An arginine in a loop of YgcP, an uncharacterized *Escherichia coli* protein, marks the site where a 121-residue nanobody is modelled to bind. All structures and outcomes here are computed rather than measured, with each effect obtained by comparing predicted interfaces.

Target sequence: MPLLHLLRQNPVIAAVKDNASLQLAIDSECQFISVLYGNICTISNIVKKIKNAGKYAFIHVDLLEGASNKEVVIQFLKLVTEADGIISTKASMLKAARAEGFFCIHRLFIVDSISFHNIDKQVAQSNPDCIEILPGCMPKVLGWVTEKIRQPLIAGGLVCDEEDARNAINAGVVALSTTNTGVWTLAKKLL

Starting binder sequence: QVQLVESGGGVVQPGRSLRLSCAASGFTFSDYEMGWYRQAPGKQRELVASINWDGDRKYYADSVKGRFTISRDNSKNTMYLQMNSLKPEDTAVYYCAKEVREPGKPWGTVWGQGTQVTVSS

Folding the sequences together gives this model.
């Protein structure tokens, strides 16, 4: 994987929820864009726009409208897009994505002690390249997760300012993922 | 204490082969992605190849793809670089590298001391 090394050098992932934010992300200094919207009819053009800008595209497959929760959707995305990676909360989708050669991000919500203690099981099932932990604004939790797993961490959600971003980096994450365009301006300042 | 010790460098003629080894100690080797970097005189250090913790994901720079093979043996705490069809432009110091996260710090890289590879006619 060259993507993990590139991600360390470009630690701000622009997460986009619509066409307007996609254009802002393309015009930003962020080199990685996570697509959190679209449908089976539009996803090819969305990814093509990202790739034509010389950037890296991740698709959050769980949020893709019109896509079933079946693993064949991963084969479809491989055929019709040049996306670099797949984000999912579902281990089965990530196993399929890994089989197709995608970079795999397992998205995990840490909302209580049960979800925290189940991380090992979920990660073992998916064998991802990275784990995205939500919320991303709790450095103590990020630190605890880094001690439980070998995979690099991405801090996701509620990274709202420079302090949140620096706290996550200092807690040991490889990158952060945010919809906040103010944080996107930090893409070259955090290293 | 983390230690990375490269070996297997030398002087060879173009078209020949070398096999580099990196002996690792002071950490749980099987938990970490490892890589080979090289630095020619007056140039920036560049990633040549990398391999993830269980060996099922490998990367190669375009300049070496098809000629070099990275591998690891987690039971021996050792990473390898098989270098075939060597060219004068492969002349460099080759470094073993470990990707690390330290508590309270951004991700970084720990380097070995390097082994010289010289390809000359």
């Amino acid at each position: 994987m060259p993507l993990l090394h590139l991600l360390r050098q470009n630690p701000v992932i622009a997460a986009v929820k619509d066409n307007a934010s996609l254009q802002l992300a393309i015009d930003s200094e962020c080199q990685f864009i996570s697509v959190l919207y679209g449908n089976i009819c539009t996803i090819s053009n969305i990814v093509k726009k990202i790739k034509n800008a010389g950037k890296y595209a991740f698709i959050h497959v769980d949020l893709l409208e019109g896509a079933s929760n079946k693993e064949v959707v991963i084969q479809f995305l491989k055929l019709v897009t040049e996306a670099d990676g797949i984000i999912s909360t579902k281990a089965s989708m990530l196993k399929a994505a890994r089989a197709e050669g995608f970079f795999c991000i397992h998205r995990l919500f840490i909302v209580d002690s049960i979800s925290f203690h189940n991380i090992d099981k979920q990660v073992a099932q998916s064998n991802p390249d990275c784990i995205e932990i939500l919320p991303g604004c709790m450095p103590k939790v990020l630190g605890w997760v880094t001690e439980k797993i070998r995979q690099p961490l991405i801090a996701g959600g509620l990274v709202c300012d420079e302090e949140d971003a620096r706290n996550a980096i200092n807690a040991g994450v490889v990158a952060l993922s945010t919809t906040n365009t103010g944080v996107w301006t930090l893409a070259k300042k955090l290293l | 204490q983390v230690q990375l010790v490269e070996s297997g460098g030398g002087v060879v003629q173009p078209g020949r082969s070398l096999r580099l080894s990196c002996a690792a100690s002071g950490f749980t080797f099987s938990d970490y992605e490892m890589g080979w970097y090289r630095q020619a005189p007056g140039k920036q250090r560049e990633l040549v190849a990398s391999i993830n913790w269980d060996g099922d994901r490998k990367y190669y720079a375009d300049s070496v793809k098809g000629r070099f093979t990275i591998s690891r043996d987690n039971s021996k705490n050792t990473m390898y670089l098989q270098m075939n069809s060597l060219k004068p432009e492969d002349t460099a110091v080759y470094y073993c590298a470990k990707e690390v996260r330290e508590p309270g710090k951004p991700w970084g890289t720990v380097w070995g001391q390097g082994t010289q590879v010289t390809v000359s006619s």

Numbering runs sequentially along each chain, not by an antibody scheme. The arginine is target R150, which initially meets binder S30 and D31 in CDR1 and W53 in CDR2. Binder D56 and R57 form salt bridges with target R98 and D129 respectively, while binder E33 and E99 pair with target R8. Each design is made from and compared with the best so far, the incumbent.

Incorporating D31N and Y59W is predicted to raise affinity, and this design becomes the incumbent. Binder N31 lies against target R150 as the aspartate did, W59 in CDR2 keeps the tyrosine's contacts with target M1 and P2, and binder R101 gains a hydrogen bond to the target I149 backbone. The larger ring may cover the nonpolar N-terminal residues better, but neither replacement is isolated.

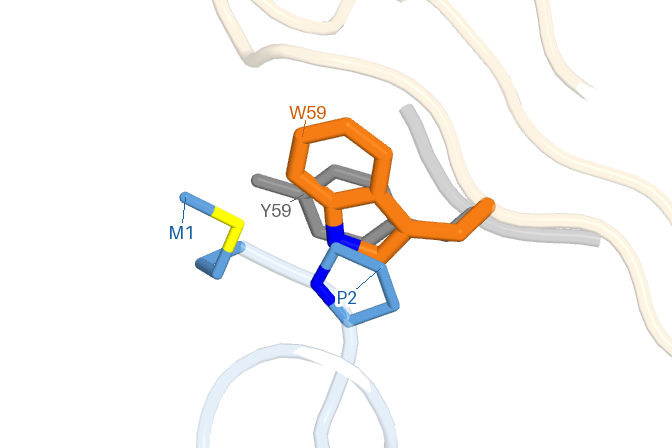
Y59W beside target M1 and P2, with the old side chain gray, the new one orange and target residues blue. In every panel, a dashed line is a polar contact in that particular model; the text follows the consensus of the predictions, so the two can differ.

For W59Y with P103G, predicted binding moves in neither direction, and the incumbent stays. The restored tyrosine adds a hydrogen bond to the target M1 backbone. In CDR3, glycine trades the proline's contact with target E147 for backbone hydrogen bonds with target G172 and V173. Binder D54 and E99 lose their salt bridges, which may offset these gains.

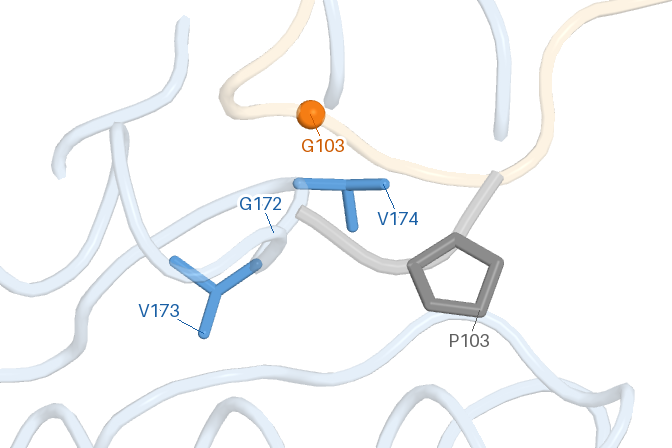
P103G near target G172, V173 and V174, with the old binder laid onto the new pose.

The binder receives W53S and W107Q, and the outcome is a large decline in predicted binding. In the incumbent, W53 rests on target R150, Q151 and P152, and W107 in CDR3 on target R8, P152 and V174. With smaller polar side chains the binder cannot be placed reliably, suggesting that one or both rings supply important packing.

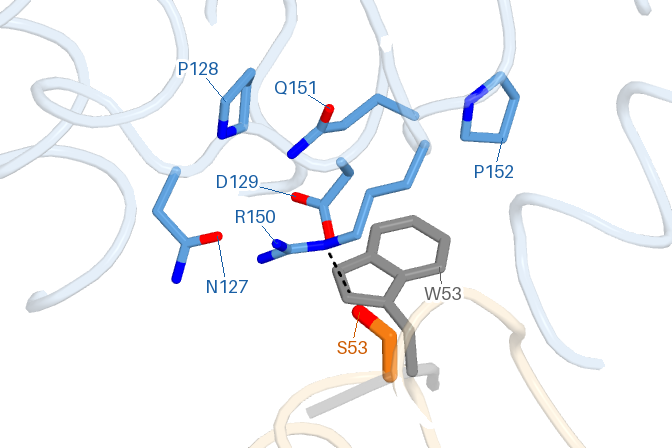
W53S among target N127 to D129 and R150 to P152.

With E33S and W53R, modelled binding worsens sharply. The replacements remove the CDR1 glutamate that hydrogen-bonds to target H5 and put a positive charge where tryptophan lay against target R150. Repulsion is plausible, but there is no dependable pose in which to check it.

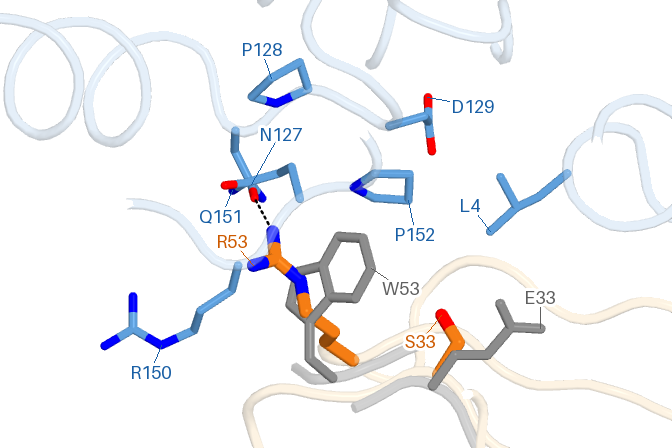
W53R and E33S, with target L4, N127 to D129 and R150 to P152.

Incorporating W53Y and W59Y is expected to reduce affinity greatly. Both CDR2 positions stay aromatic, yet the binder finds no well-defined position on the target. Since W59Y was tolerated alongside P103G, suspicion falls on position 53, where tyrosine may not cover target R150 to P152 as tryptophan does.

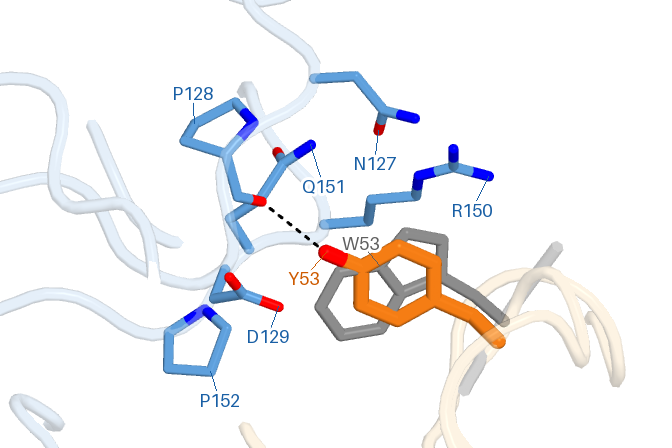
W53Y beside target N127 to D129 and R150 to P152.

For N31Y with D54Y, the predicted direction of binding is downward. Binder Y31 adds a hydrogen bond to target R150, but position 54 in CDR2 exchanges its salt bridge with that arginine for contact with target N127. Binder W53 also comes off R150, so the two new rings may disturb the fit around it.

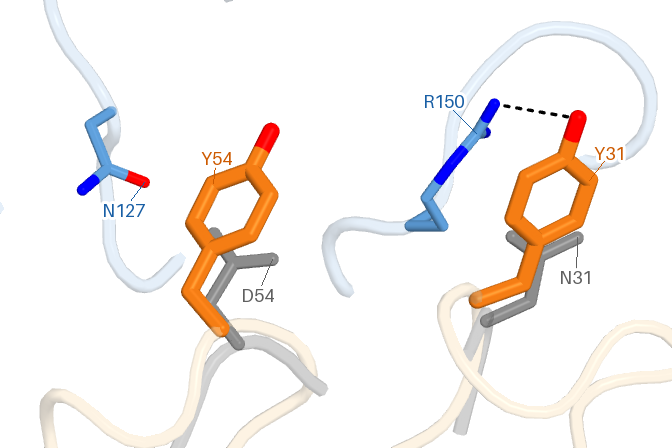
D54Y and N31Y with target N127 and R150.

CDR3 receives R101W and G104H, and the outcome is essentially no change in computed binding, so neither is kept. Binder W101 retains the arginine's hydrogen bond to the target R150 backbone and reaches P152, but loses the bonds to T146 and I149. Where glycine made only glancing contact, binder H104 meets target G143 and hydrogen-bonds with E147 and A171, possibly compensating.

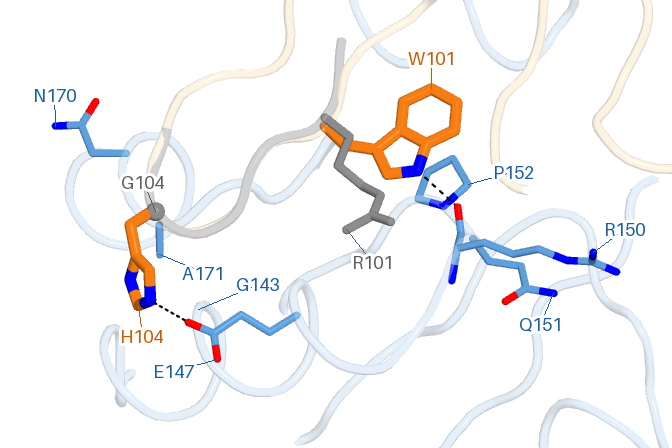
R101W and G104H among target residues including G143, E147, R150, P152 and A171.

With W59Y and R101K, predicted binding worsens. Binder Y59 again bonds to the target M1 backbone. The lysine keeps the bond to the target R150 backbone but not those to T146 and I149, perhaps because an amine cannot span carbonyls as a guanidinium can. The pose shifts, bringing the CDR3 backbone to target R8 and turning the salt bridge of binder D54 from target R150 to R98.

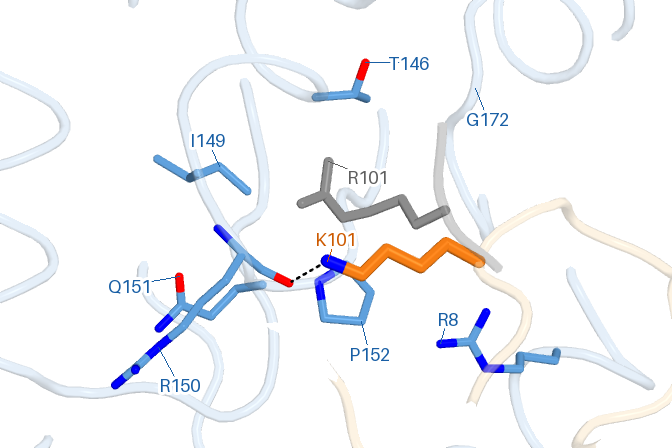
R101K with target R8, T146, I149 to P152 and G172.

Incorporating R101H and W107Y is predicted to lower affinity. Binder H101 touches target T146 and R150 without the arginine's hydrogen bonds to the target backbone. Binder Y107 gains a hydrogen bond to target R8 but leaves P152. Reduced reach at either position could account for the decline.

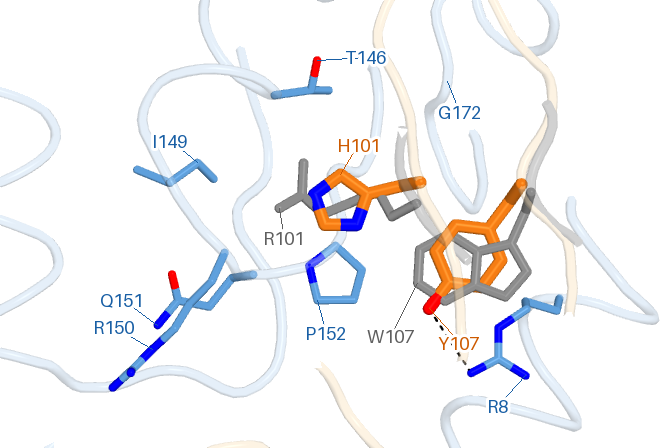
R101H and W107Y with target R8, T146, I149 to P152 and G172.

For D54Y with W59Y, modelled binding moves steeply downward. Binder Y54 replaces the salt bridge to target R150 with a hydrogen bond and packing, and also touches N127. Binder Y59 bonds to the target M1 backbone, while binder R101 loses its bond to target T146. The lost charge pair may matter, but these contacts do not explain so large a drop.

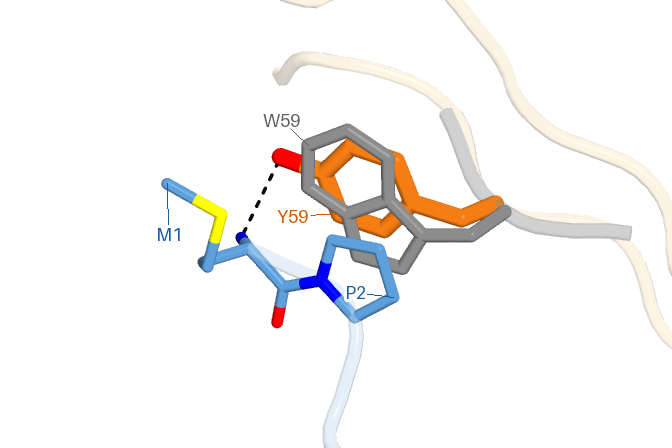
W59Y beside target M1 and P2.

CDR2 receives R57H and W59D, and the outcome is a large decline in expected binding, with no trustworthy pose. In the incumbent, R57 lies along target R98, bonds to the target F102 backbone and pairs with target D129. A short, mostly neutral histidine is unlikely to do the same, and aspartate probably suits the nonpolar side chains of target M1 and P2 poorly.

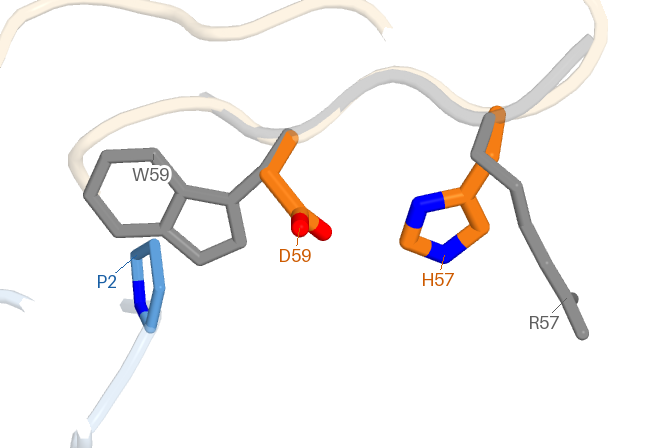
R57H and W59D near target P2, with the old binder laid onto the new pose.

With P106F and T109D in CDR3, computed binding weakens. The proline only grazed target I169, whereas the phenylalanine lies on target L4, H5 and R8; the aspartate loses the threonine's faint contact with R8. The pose shifts and binder R101 loses its bonds to target T146 and I149, suggesting that the new packing comes at the expense of the existing fit.

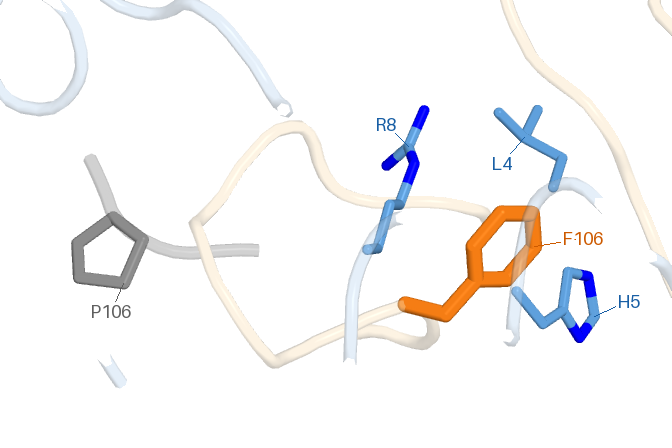
P106F with target L4, H5 and R8, the old binder being laid onto the new pose.

Incorporating D56Q and W59K is predicted to cut affinity severely, and the binder's placement becomes uncertain. Binder D56 had a salt bridge with target R98 and a hydrogen bond to N127, and glutamine cannot supply the charge. Lysine at 59 removes the ring that covered target M1 and P2. Either loss could be responsible.

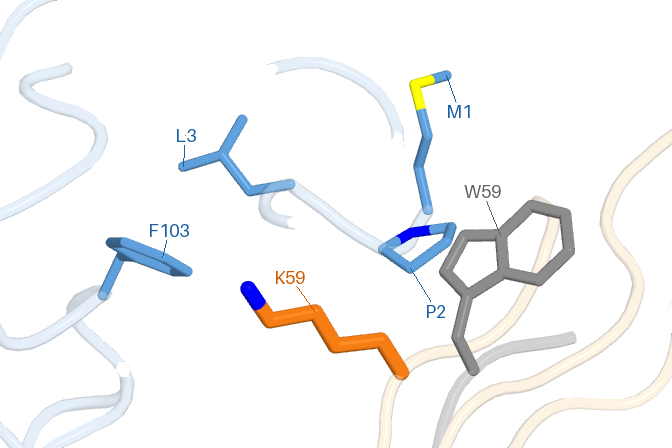
W59K near target M1, P2, L3 and F103.

For R57Y with P106Q, predicted binding falls a long way, and no reliable complex emerges. Binder P106 had little contact with the target, so the likelier cause is the loss of R57 and its salt bridge to target D129. Removing the proline could also loosen CDR3.

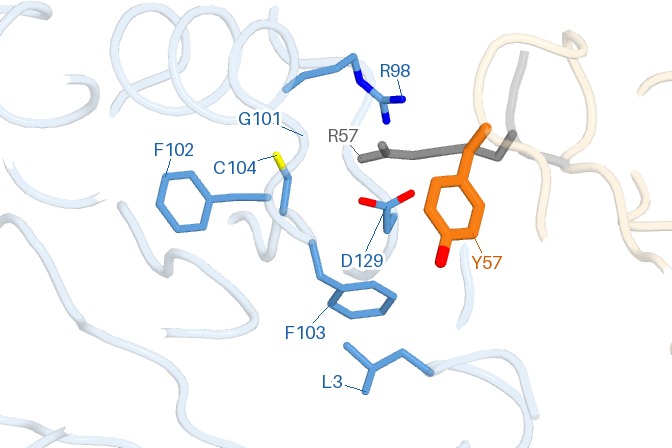
R57Y among target L3, R98, G101 to C104 and D129.

The binder receives N31Q and R101F, and the outcome is a steep decline in modelled binding. Binder Q31 stays against target R150. The phenylalanine ring, which cannot donate the arginine's hydrogen bonds, settles instead on target G172, V173 and V174. Binder D54 switches from target R150 to R98 and binder E99 loses its salt bridge to target R8, suggesting that the disturbance spreads.

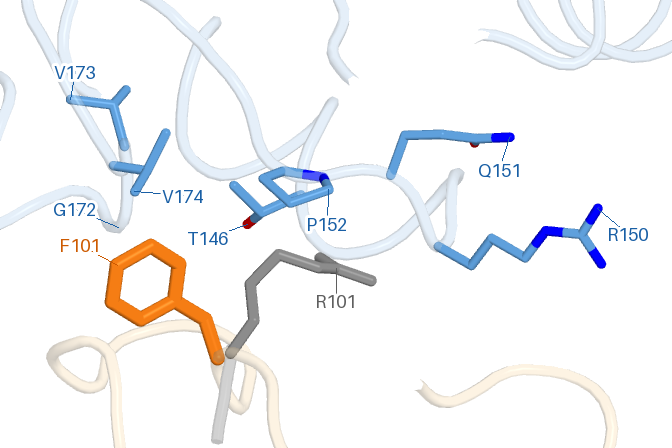
R101F with target T146, R150 to P152 and G172 to V174.

With E102R and K105R in CDR3, predicted binding improves, and this design becomes the incumbent. Binder R102 only brushes target R8 and G172 to V174, where the glutamate had no consistent contact, and R105 loses the lysine's faint contacts. The benefit may be indirect: binder P103 now sits against the nonpolar target residues P11, I169 and V174, although binder W107 leaves target R8 and P152.

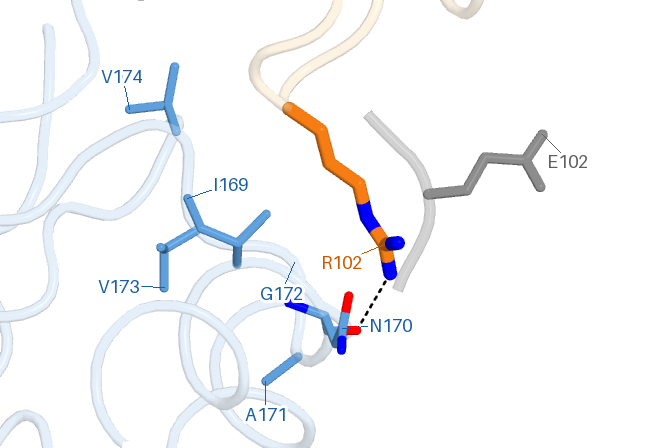
E102R near target I169 to V174, with the old binder laid onto the new pose.

Incorporating N52Y and R57W in CDR2 is expected to reduce affinity greatly. Binder position 52, previously just within reach of target R98, now contacts target L4 and hydrogen-bonds to D129. Binder W57 rests on target P2, giving up the arginine's contacts with target R98, F102 and D129, and binder D56 loses its salt bridge too. Aromatic packing appears a poor substitute for these charge pairs.

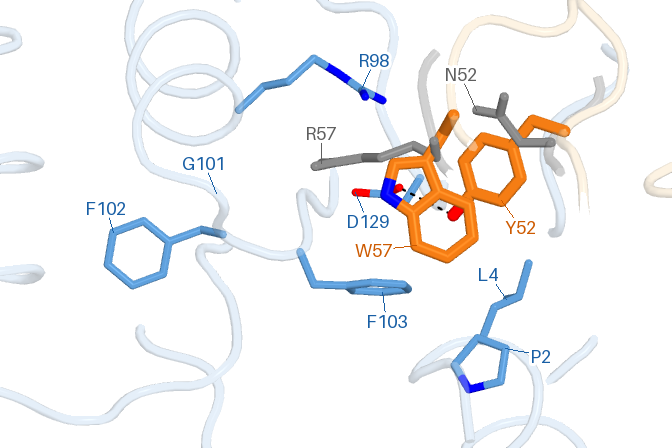
R57W and N52Y with target P2, L4, R98, G101 to F103 and D129.

For D54Y with V100T, the predicted direction of binding is upward, and both replacements enter the incumbent. Binder Y54 gives up the salt bridge to lie against target N127 and R150. In CDR3, T100 keeps the valine's backbone hydrogen bond to target R8, and binder R102 gains a bond to the target I169 backbone. D54Y appeared earlier in designs that fared worse, so its effect may depend on context, or V100T may supply the gain; the contacts do not decide.

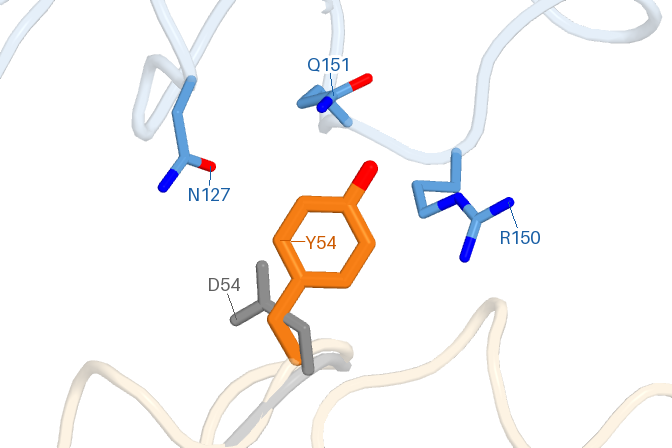
D54Y beside target N127, R150 and Q151.

CDR3 receives E99S and R101Y, and the outcome is a large decline in predicted binding. The serine scarcely reaches target H5, on which the glutamate rested. The tyrosine touches target P152 but lacks the arginine's bonds to the target I149 and R150 backbone. The pose shifts and binder E33 loses its salt bridge to target R8, consistent with the loss of an anchor.

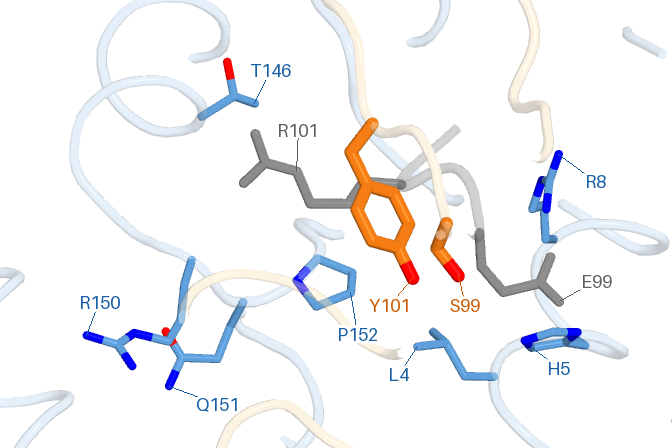
R101Y and E99S with target L4, H5, R8, T146 and R150 to P152.

The best design overall carries D31N, D54Y, Y59W, V100T, E102R and K105R. Its predicted binding is far better than that of the starting nanobody, and its interface is modelled with confidence.

Final binder sequence: QVQLVESGGGVVQPGRSLRLSCAASGFTFSNYEMGWYRQAPGKQRELVASINWYGDRKWYADSVKGRFTISRDNSKNTMYLQMNSLKPEDTAVYYCAKETRRPGRPWGTVWGQGTQVTVSS

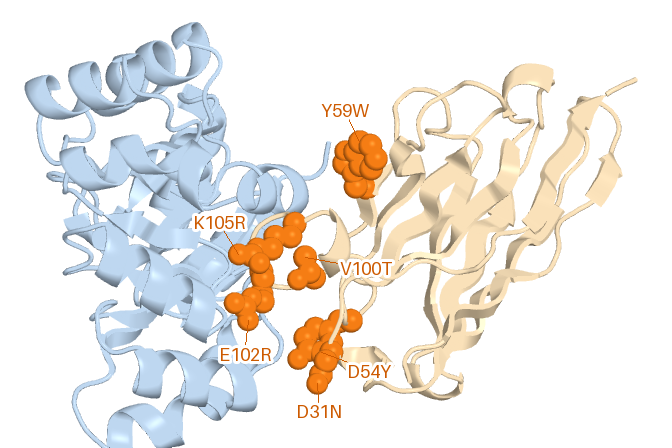
The whole final complex, with the target pale blue, the binder pale orange and side chains that differ from the start as orange spheres.

Because replacements come in pairs, preferences at single positions remain inferences. The predictions favor a binder that surrounds target R150, with tryptophan at 53 across target R150 to P152 and arginine at 101 donating hydrogen bonds to the neighboring backbone. Of the alternatives at 101, only tryptophan, paired with G104H, holds level. They also favor aspartate at binder 56 and arginine at 57, complementing target R98 and D129, and an aromatic ring at 59, preferably tryptophan, over target M1 and P2.

Elsewhere, the favored design keeps binder glutamates 33 and 99 facing the target helix that carries H5 and R8. Its CDR3, with arginines at 102 and 105, offers backbone hydrogen bonds to target R8 and sets binder P103 on target P11, I169 and V174. Tyrosine at binder 54 is favored only alongside those arginines and T100. The predictions disfavor smaller or charged residues at 53, charged residues at 59, rings at 57, and new packing that displaces the hydrogen bonds of binder R101.